Client: How does a binder grip a mostly helical surface where greasy and aromatic side chains sit among charged ones? My target is a bacterial tetratricopeptide repeat-containing protein, and my binder is a nanobody.

Target: MEKRLAMLENLTSSGKADAFAWYALALEYKSKGRIDDALQTFSTLRDKDPGYIPMYLMAGSMLVEAGREDEARTWLHDGIERASAAGNAHARDEMTALLESIA

Starting nanobody: QVQLVETGGGLVQPGGSLRLSCAASGFTFSKSYMGWARQVPGKGLEWVSRISYDGSAEYQDSVKGRFTISRDNAKSTVYLQMNSLKPEDTAVYYCAKTSKYVPNGLQLWGQGTQVTVSS

A model of the two together, with the target as the first chain:
Amino acid sequence: MEKRLAMLENLTSSGKADAFAWYALALEYKSKGRIDDALQTFSTLRDKDPGYIPMYLMAGSMLVEAGREDEARTWLHDGIERASAAGNAHARDEMTALLESIA
Amino acid sequence: QVQLVETGGGLVQPGGSLRLSCAASGFTFSKSYMGWARQVPGKGLEWVSRISYDGSAEYQDSVKGRFTISRDNAKSTVYLQMNSLKPEDTAVYYCAKTSKYVPNGLQLWGQGTQVTVSS
């Protein structure tokens, strides 16, 4: 159980992890209820690969569930901008719907 | 609540076959994209295969032609048939629920099952 978290922490600290590995680490923190660790990890991923669309919805959704709606709005607005720039109407619309649910 | 439970791992010789199964619960399986990722010792985490709810499948290049992903919506189960196994396939294999809209959009994953390919 804890071995997966340690593996992901080691992988991401190696300097060679791609966006998928960083995203998986954030999801692992989220699954363990470590919301601030997950958010910090999503923020690091955003610095490294701001075009990694899945992180915006997952970070936003996590923050909505945690009652942190102002932070969620920021992540969702950024994600909508990125999905629009990439021509991903489905991802844009999904994040828009979530954003409207908390507006 | 949401659970993904992998079975079918084990030790197999090079050239052998294994079939992994993943029992899913706690979400609408028939409307979900599913997939497999693996953690290869020394190489980190990589996706292996993804299957849409209608059965359309994608594979990483190194497993194309050897691995087949399939699903049984009535049993809420996804499978990975692994043929012509090589030592490089040694890994912990994780069943995953994935995003339909973006590649490698992992949402949830199981605890994994060990596959070891060794003489």

Consultant: It has to cover nonpolar surface without stranding polar groups. The structures and binding effects here are a model's plausible guesses, not measurements.

Numbering runs sequentially along each chain, not by an antibody scheme. The binder's framework meets target Arg4, Met7, Leu8, Phe20 and Ala24, while its CDR3 loop reaches from target Phe20 past Pro54 to His90. Each variant is built on, and compared with, the best design so far, called the template.

Client: V102F with L106F: keep or toss, binding-wise?

Consultant: Either; predicted binding is about the same. In CDR3, Phe102 keeps valine's contacts with target Ile53 and Pro54 and adds Ala91. Phe106 meets the same target residues as leucine: Phe20, Tyr23, Ala24 and Leu27. The rings bring no net benefit, so the template stays.

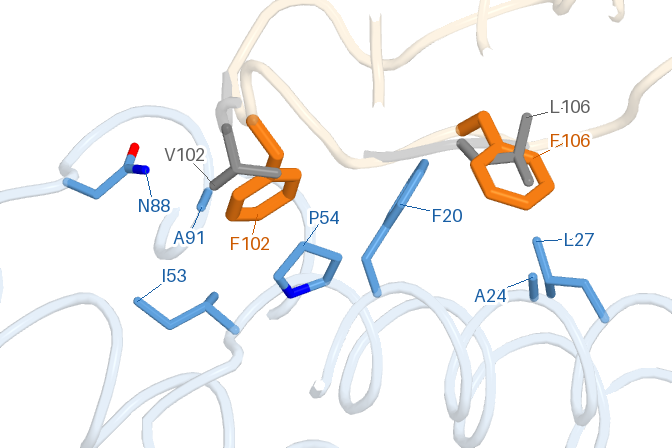
V102F and L106F near target Phe20, Leu27, Ile53 and Pro54, with old side chains gray, new ones orange and target residues blue. Throughout, dashed lines are the polar contacts of just the one model drawn; a bond that most other predictions lack is treated as absent in the text.

Client: Is the Y101T variant better, worse or the same as the template?

Consultant: Worse, by prediction. Binder Tyr101 rests against target His90 and Glu94 and has a backbone hydrogen bond with Asn88. Threonine keeps His90 and gains Ala91 but loses the other two, perhaps because it is too short to span the patch.

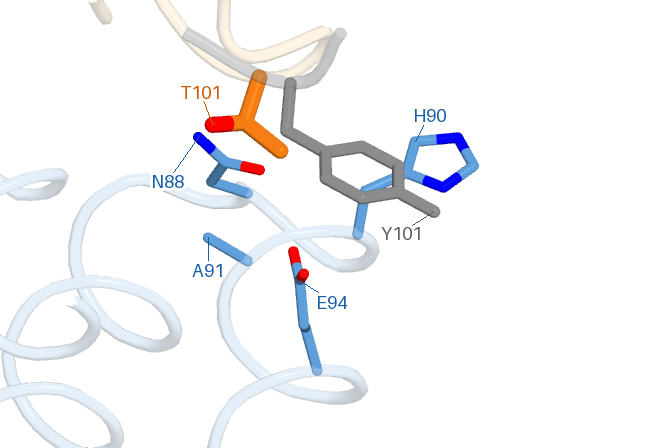
Y101T beside target Asn88, His90, Ala91 and Glu94.

Client: Is this binder improved by G105L?

Consultant: It appears not; modelled binding hardly changes, and the template stays. Binder Gly105 only grazes target Tyr23 and Pro54, whereas leucine lies against Pro54 and Met58. However, binder Asn104 loses its backbone hydrogen bond with target Tyr52, so gain and loss may cancel.

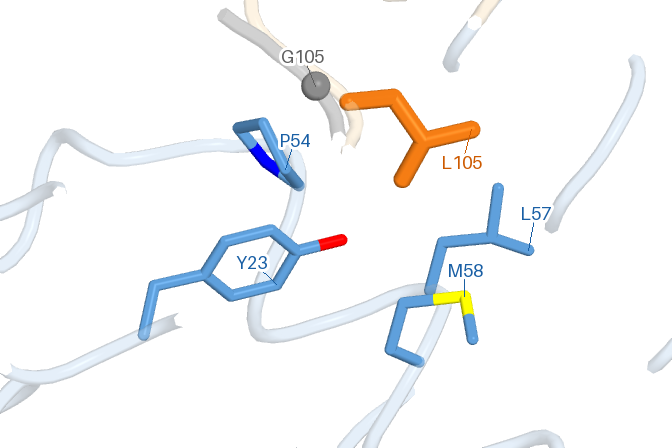
G105L with target Tyr23, Pro54, Leu57 and Met58.

Client: How does Y101W look for binding?

Consultant: Promising: predicted binding improves, and this becomes the template. Tryptophan gives up tyrosine's contacts with target Asn88 and Glu94, keeps His90 and reaches Leu57 and Ala91. Its broader ring plausibly covers more nonpolar surface. Binder Asn104 also settles against target Phe20 and Tyr52.

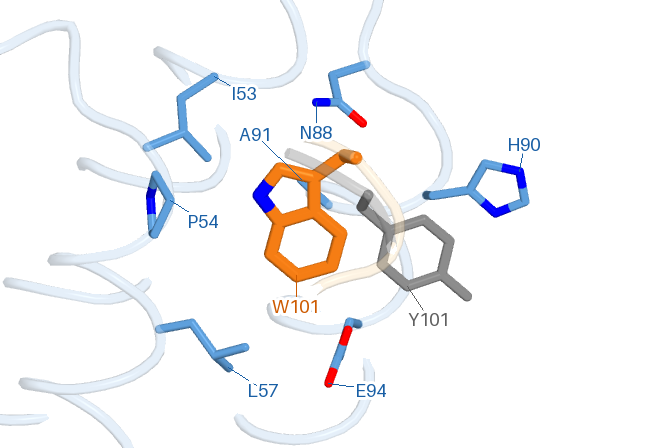
Y101W among target Leu57, Asn88, His90, Ala91 and Glu94.

Client: What verdict would you give N104F?

Consultant: Unfavourable; computed binding goes down. Asparagine contacts target Phe20 and Tyr52, with a backbone hydrogen bond to the latter, but phenylalanine merely brushes Tyr23, Tyr52 and Pro54. Binder Trp101 also loses target Leu57 and Ala91, suggesting that the bulky ring unsettles the loop.

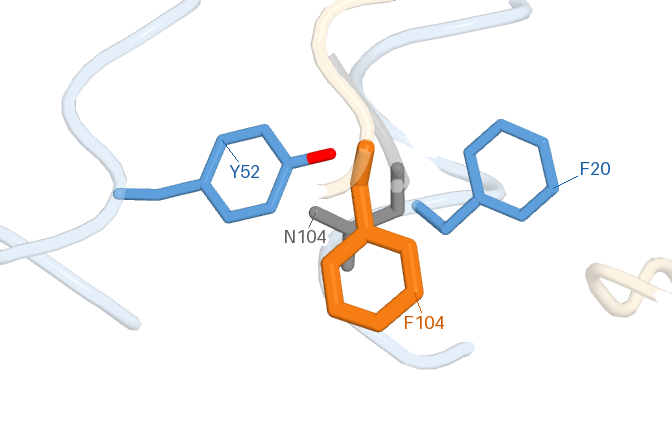
N104F beside target Phe20 and Tyr52.

Client: Tell me whether the variant with V102A and N104D gains or loses affinity.

Consultant: It gains predicted affinity, and both replacements join the template. Asp104 keeps asparagine's contacts and adds a hydrogen bond to target Tyr52, fitting for a good acceptor like carboxylate. Ala102 nearly lets go of target Pro54, which valine touches, and binder Trp101 loses target Leu57. The new bond may outweigh those losses, but neither replacement can be credited alone.

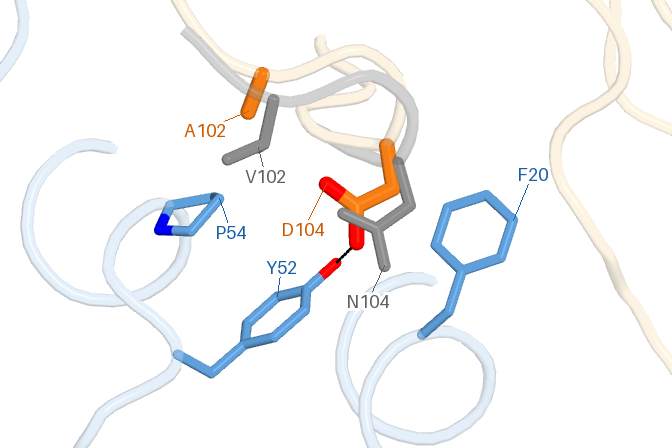
V102A and N104D with target Phe20, Tyr52 and Pro54.

Client: W101Y: keep or toss?

Consultant: Toss; binding is expected to worsen. In this template, Trp101 touches target Ile53, Pro54, His90 and Ala91 and hydrogen-bonds to Glu94. Tyrosine retains only Pro54 and Ala91. The indole seems to offer a useful combination of a wide face and an NH donor.

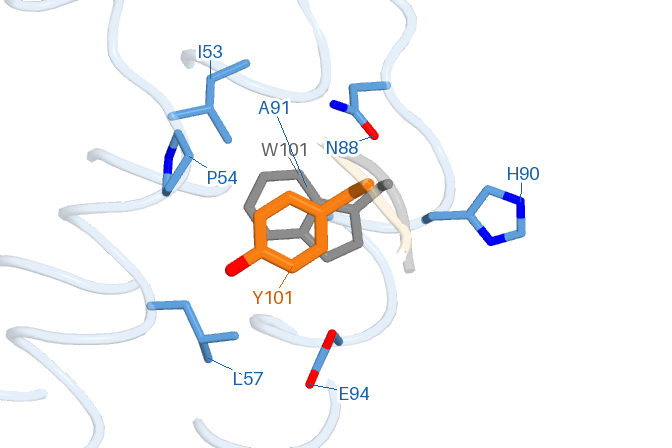
W101Y among target Ile53, Pro54, His90, Ala91 and Glu94.

Client: Is L106F on its own better, worse or the same?

Consultant: Far worse in the prediction. Leucine contacts target Phe20 and Leu27; phenylalanine loses Leu27, though the backbone hydrogen bond with Tyr23 survives. Binder Trp101 also loses target Ile53, and framework Trp109 loses target Leu8. The ring may shift how the binder sits. It is tolerated alongside V102F in the starting design, so its cost apparently depends on the surrounding loop.

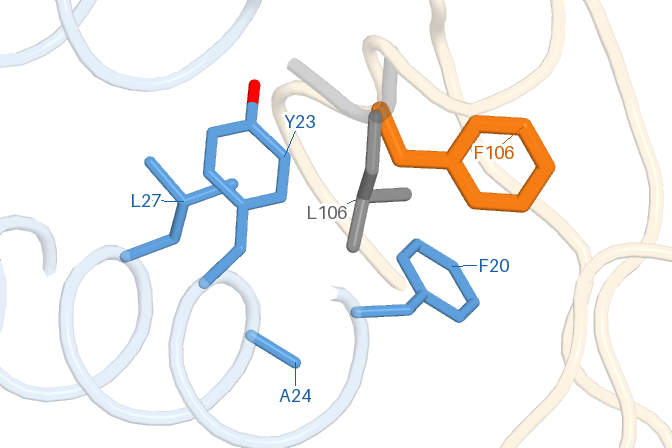
L106F with target Phe20, Tyr23, Ala24 and Leu27.

Client: Is the binder improved by W101Y together with A102F?

Consultant: It appears not; modelled binding worsens. Phe102 reaches target Ile53, Pro54 and Ala91, well beyond alanine, while Tyr101 touches His90 and Glu94 without tryptophan's hydrogen bond. Sharing the same target residues between two rings does not seem to substitute for one indole.

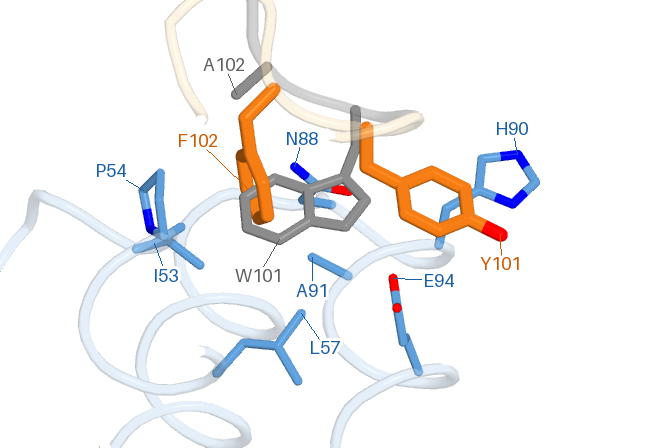
W101Y and A102F near target Ile53, Pro54, His90, Ala91 and Glu94.

Client: How does G105L look on the present template?

Consultant: Poor; predicted binding deteriorates sharply. Leucine leans on target Pro54, which glycine only skims, and binder Asp104 loses its backbone hydrogen bond with target Tyr52. This time there is no contact with target Met58 to compensate. This loop may depend more on glycine's flexibility, though the contacts don't fully explain so large a drop.

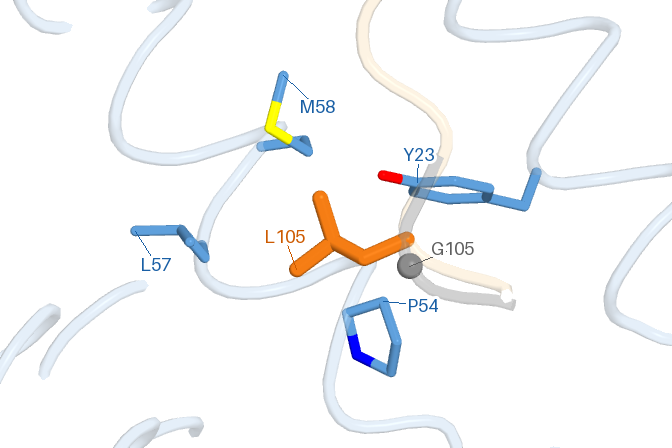
G105L beside target Tyr23, Pro54, Leu57 and Met58.

Client: What is your verdict on D104E with L106V?

Consultant: Unfavourable; computed binding goes far down. Glu104 keeps the charge and the backbone bond with target Tyr52 but loses aspartate's additional hydrogen bond to it, perhaps through being too long. Val106 preserves leucine's contacts, although binder Trp109 loses target Leu8. Either replacement could be responsible.

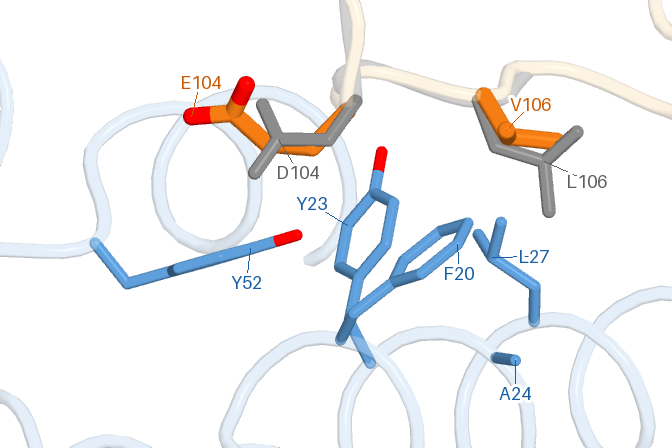
D104E and L106V with target Phe20, Tyr23, Leu27 and Tyr52.

Client: Does the Q107Y variant gain or lose affinity?

Consultant: It gains affinity in the model and becomes the template. Gln107, in CDR3, touches only target Met58. Tyrosine keeps that contact, adds Leu57 and hydrogen-bonds to Glu94; a ring tipped with a hydroxyl plausibly suits a greasy patch bordered by an acid. Binder Lys100 also meets target His90. The gain comes despite Asp104 losing its backbone bond with target Tyr52 and Leu106 losing target Leu27.

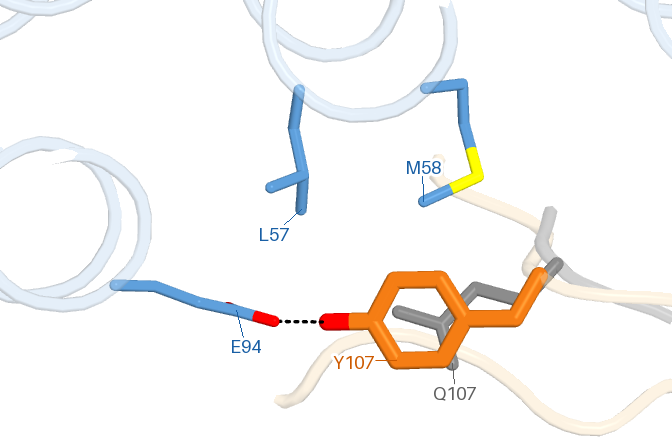
Q107Y beside target Leu57, Met58 and Glu94.

Client: W101L plus L106I: keep or toss?

Consultant: Toss; predicted binding worsens greatly. Trp101 now spans target Ile53, Pro54, Asn88, His90 and Ala91 and bonds to Glu94, whereas leucine holds only Ala91. Ile106 keeps its position's contacts and regains target Leu27. Losing the indole looks the likelier cause, although the pairing leaves that unproven.

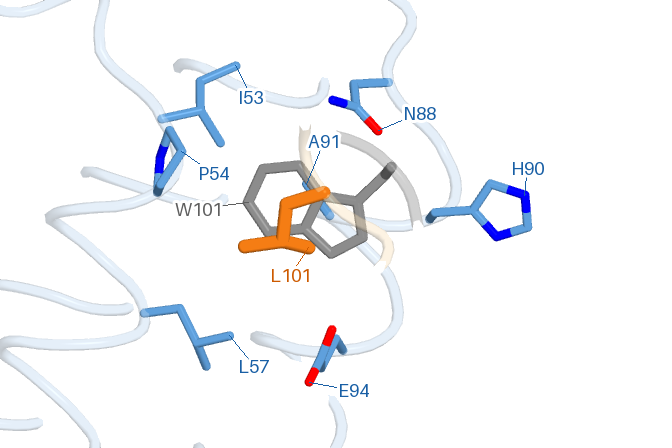
W101L among target Ile53, Pro54, Asn88, His90, Ala91 and Glu94.

Client: Is W101Y with D104N better, worse or the same as the template?

Consultant: Much worse, as computed. Tyr101 manages a hydrogen bond to target Glu94 but lacks tryptophan's contacts with Ile53, Pro54 and Asn88. Asn104 trades aspartate's hydrogen bond to target Tyr52 for a backbone one. The two effects can't be separated, but keeping the Glu94 bond is apparently not enough.

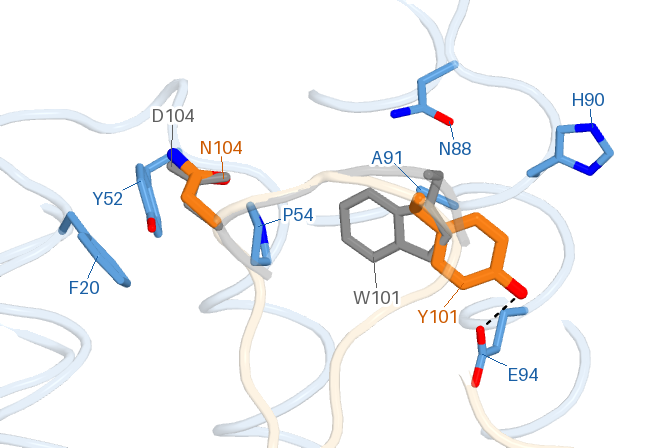
W101Y and D104N near target Tyr52, Pro54, His90 and Glu94.

Client: Do W101H and D104F improve the binder?

Consultant: It appears not; expected binding falls steeply. The template's Trp101 and Asp104 hydrogen-bond to target Glu94 and Tyr52 respectively, and this variant replaces both side chains. It cannot be placed reliably on the target, so there are no new contacts to interpret.

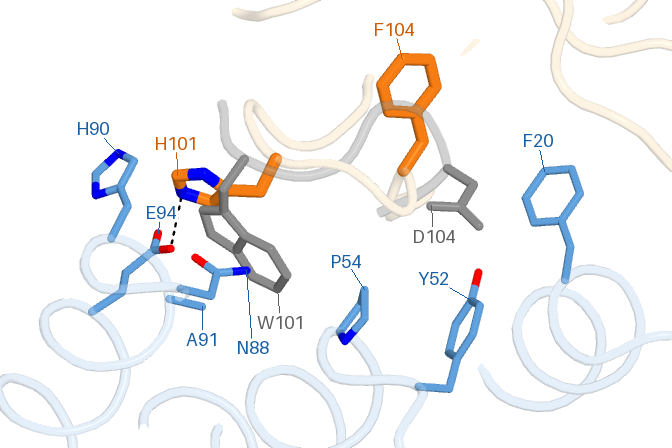
W101H and D104F with target Phe20, Tyr52, His90 and Glu94.

Client: How does W101Y alone look, now that binder Tyr107 is present?

Consultant: Poor; modelled binding deteriorates badly. Tyrosine keeps target Asn88, His90 and Ala91 but loses Ile53, Pro54 and the hydrogen bond to Glu94. Binder Asp104 recovers its backbone bond with target Tyr52, to little avail. Tryptophan's advantage here probably lies in bridging the Pro54 and His90 regions.

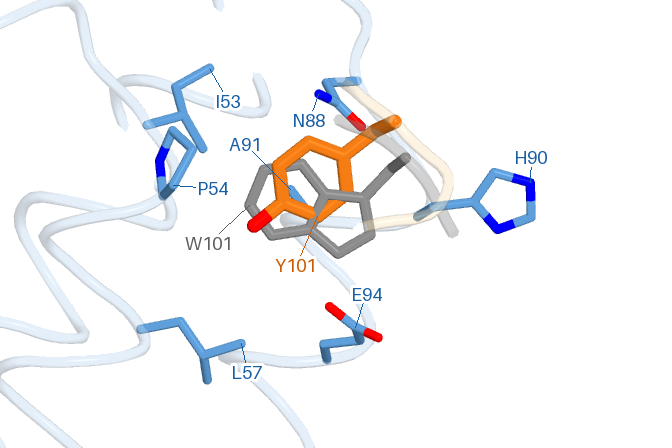
W101Y beside target Ile53, Pro54, Asn88, His90 and Glu94.

Client: What verdict does L106Y get?

Consultant: Unfavourable; predicted binding drops a long way. Leu106 sits against target Phe20, with a backbone hydrogen bond to Tyr23. A larger ring with a polar tip may fit badly there, but the variant has no trustworthy bound arrangement, so contacts can't confirm that.

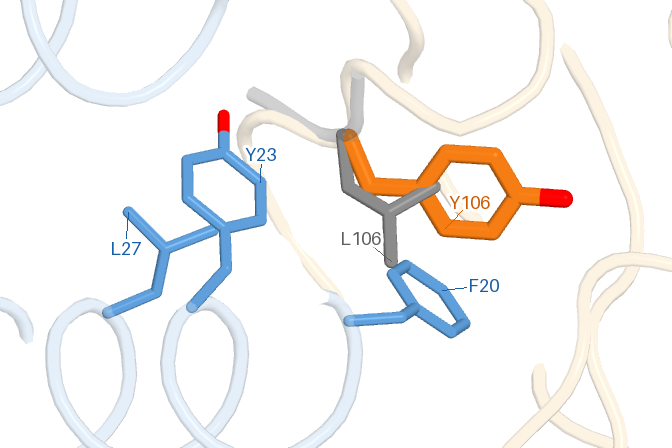
L106Y near target Phe20, Tyr23 and Leu27.

Client: Tell me whether Y107D gains or loses affinity.

Consultant: It loses a great deal of predicted affinity. Aspartate only skims target Leu27 and Met58, giving up tyrosine's hold on Leu57, Met58 and Glu94, and binder Lys100 loses target His90. A short carboxylate probably covers this greasy patch poorly and may be repelled by Glu94.

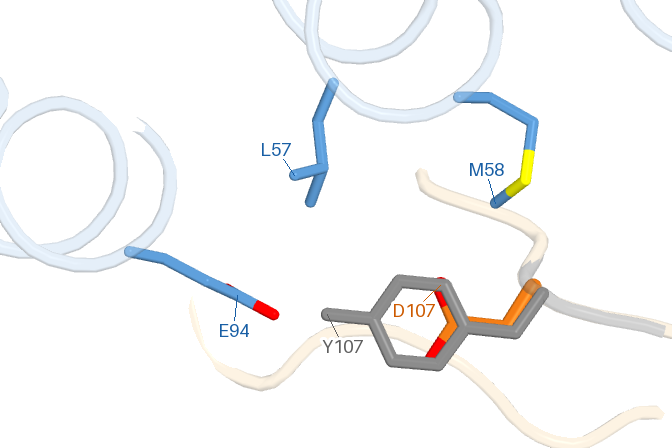
Y107D with target Leu57, Met58 and Glu94.

Client: Which design comes out best overall?

Consultant: The template carrying Y101W, V102A, N104D and Q107Y. It is predicted to bind far better than the starting nanobody, and its interface is modelled with confidence.

Final design: QVQLVETGGGLVQPGGSLRLSCAASGFTFSKSYMGWARQVPGKGLEWVSRISYDGSAEYQDSVKGRFTISRDNAKSTVYLQMNSLKPEDTAVYYCAKTSKWAPDGLYLWGQGTQVTVSS

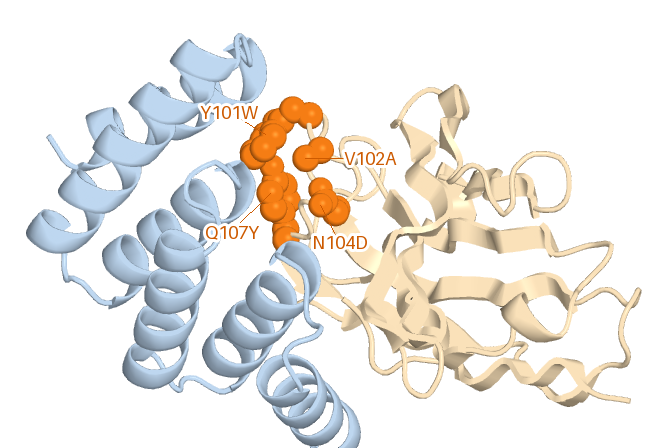
The whole final complex, with the target pale blue, the binder pale orange and side chains that differ from the start as orange spheres.

Client: So what does this target want from a binder?

Consultant: The predictions favour a CDR3 that combines nonpolar coverage with well-placed hydrogen bonds. At binder position 101 they favour tryptophan, spanning target Ile53, Pro54, His90 and Ala91. At 107 they favour tyrosine, lying over target Leu57 and Met58. Both side chains bond to target Glu94.

Position 104 suits a short polar side chain facing target Tyr52, with aspartate preferred, although its gain comes paired with alanine at 102. Position 106 suits leucine against target Phe20, and 105 is safest as glycine. The unchanged framework residues Gln39, Leu45, Tyr94, Trp109 and Gly110 supply the rest of the interface.

The predictions disfavour smaller side chains at 101, phenylalanine at 104 and aspartate at 107. Extra bulk at 105 or 106 is also best avoided: replacements that seem harmless in the starting loop are very costly once its other residues change.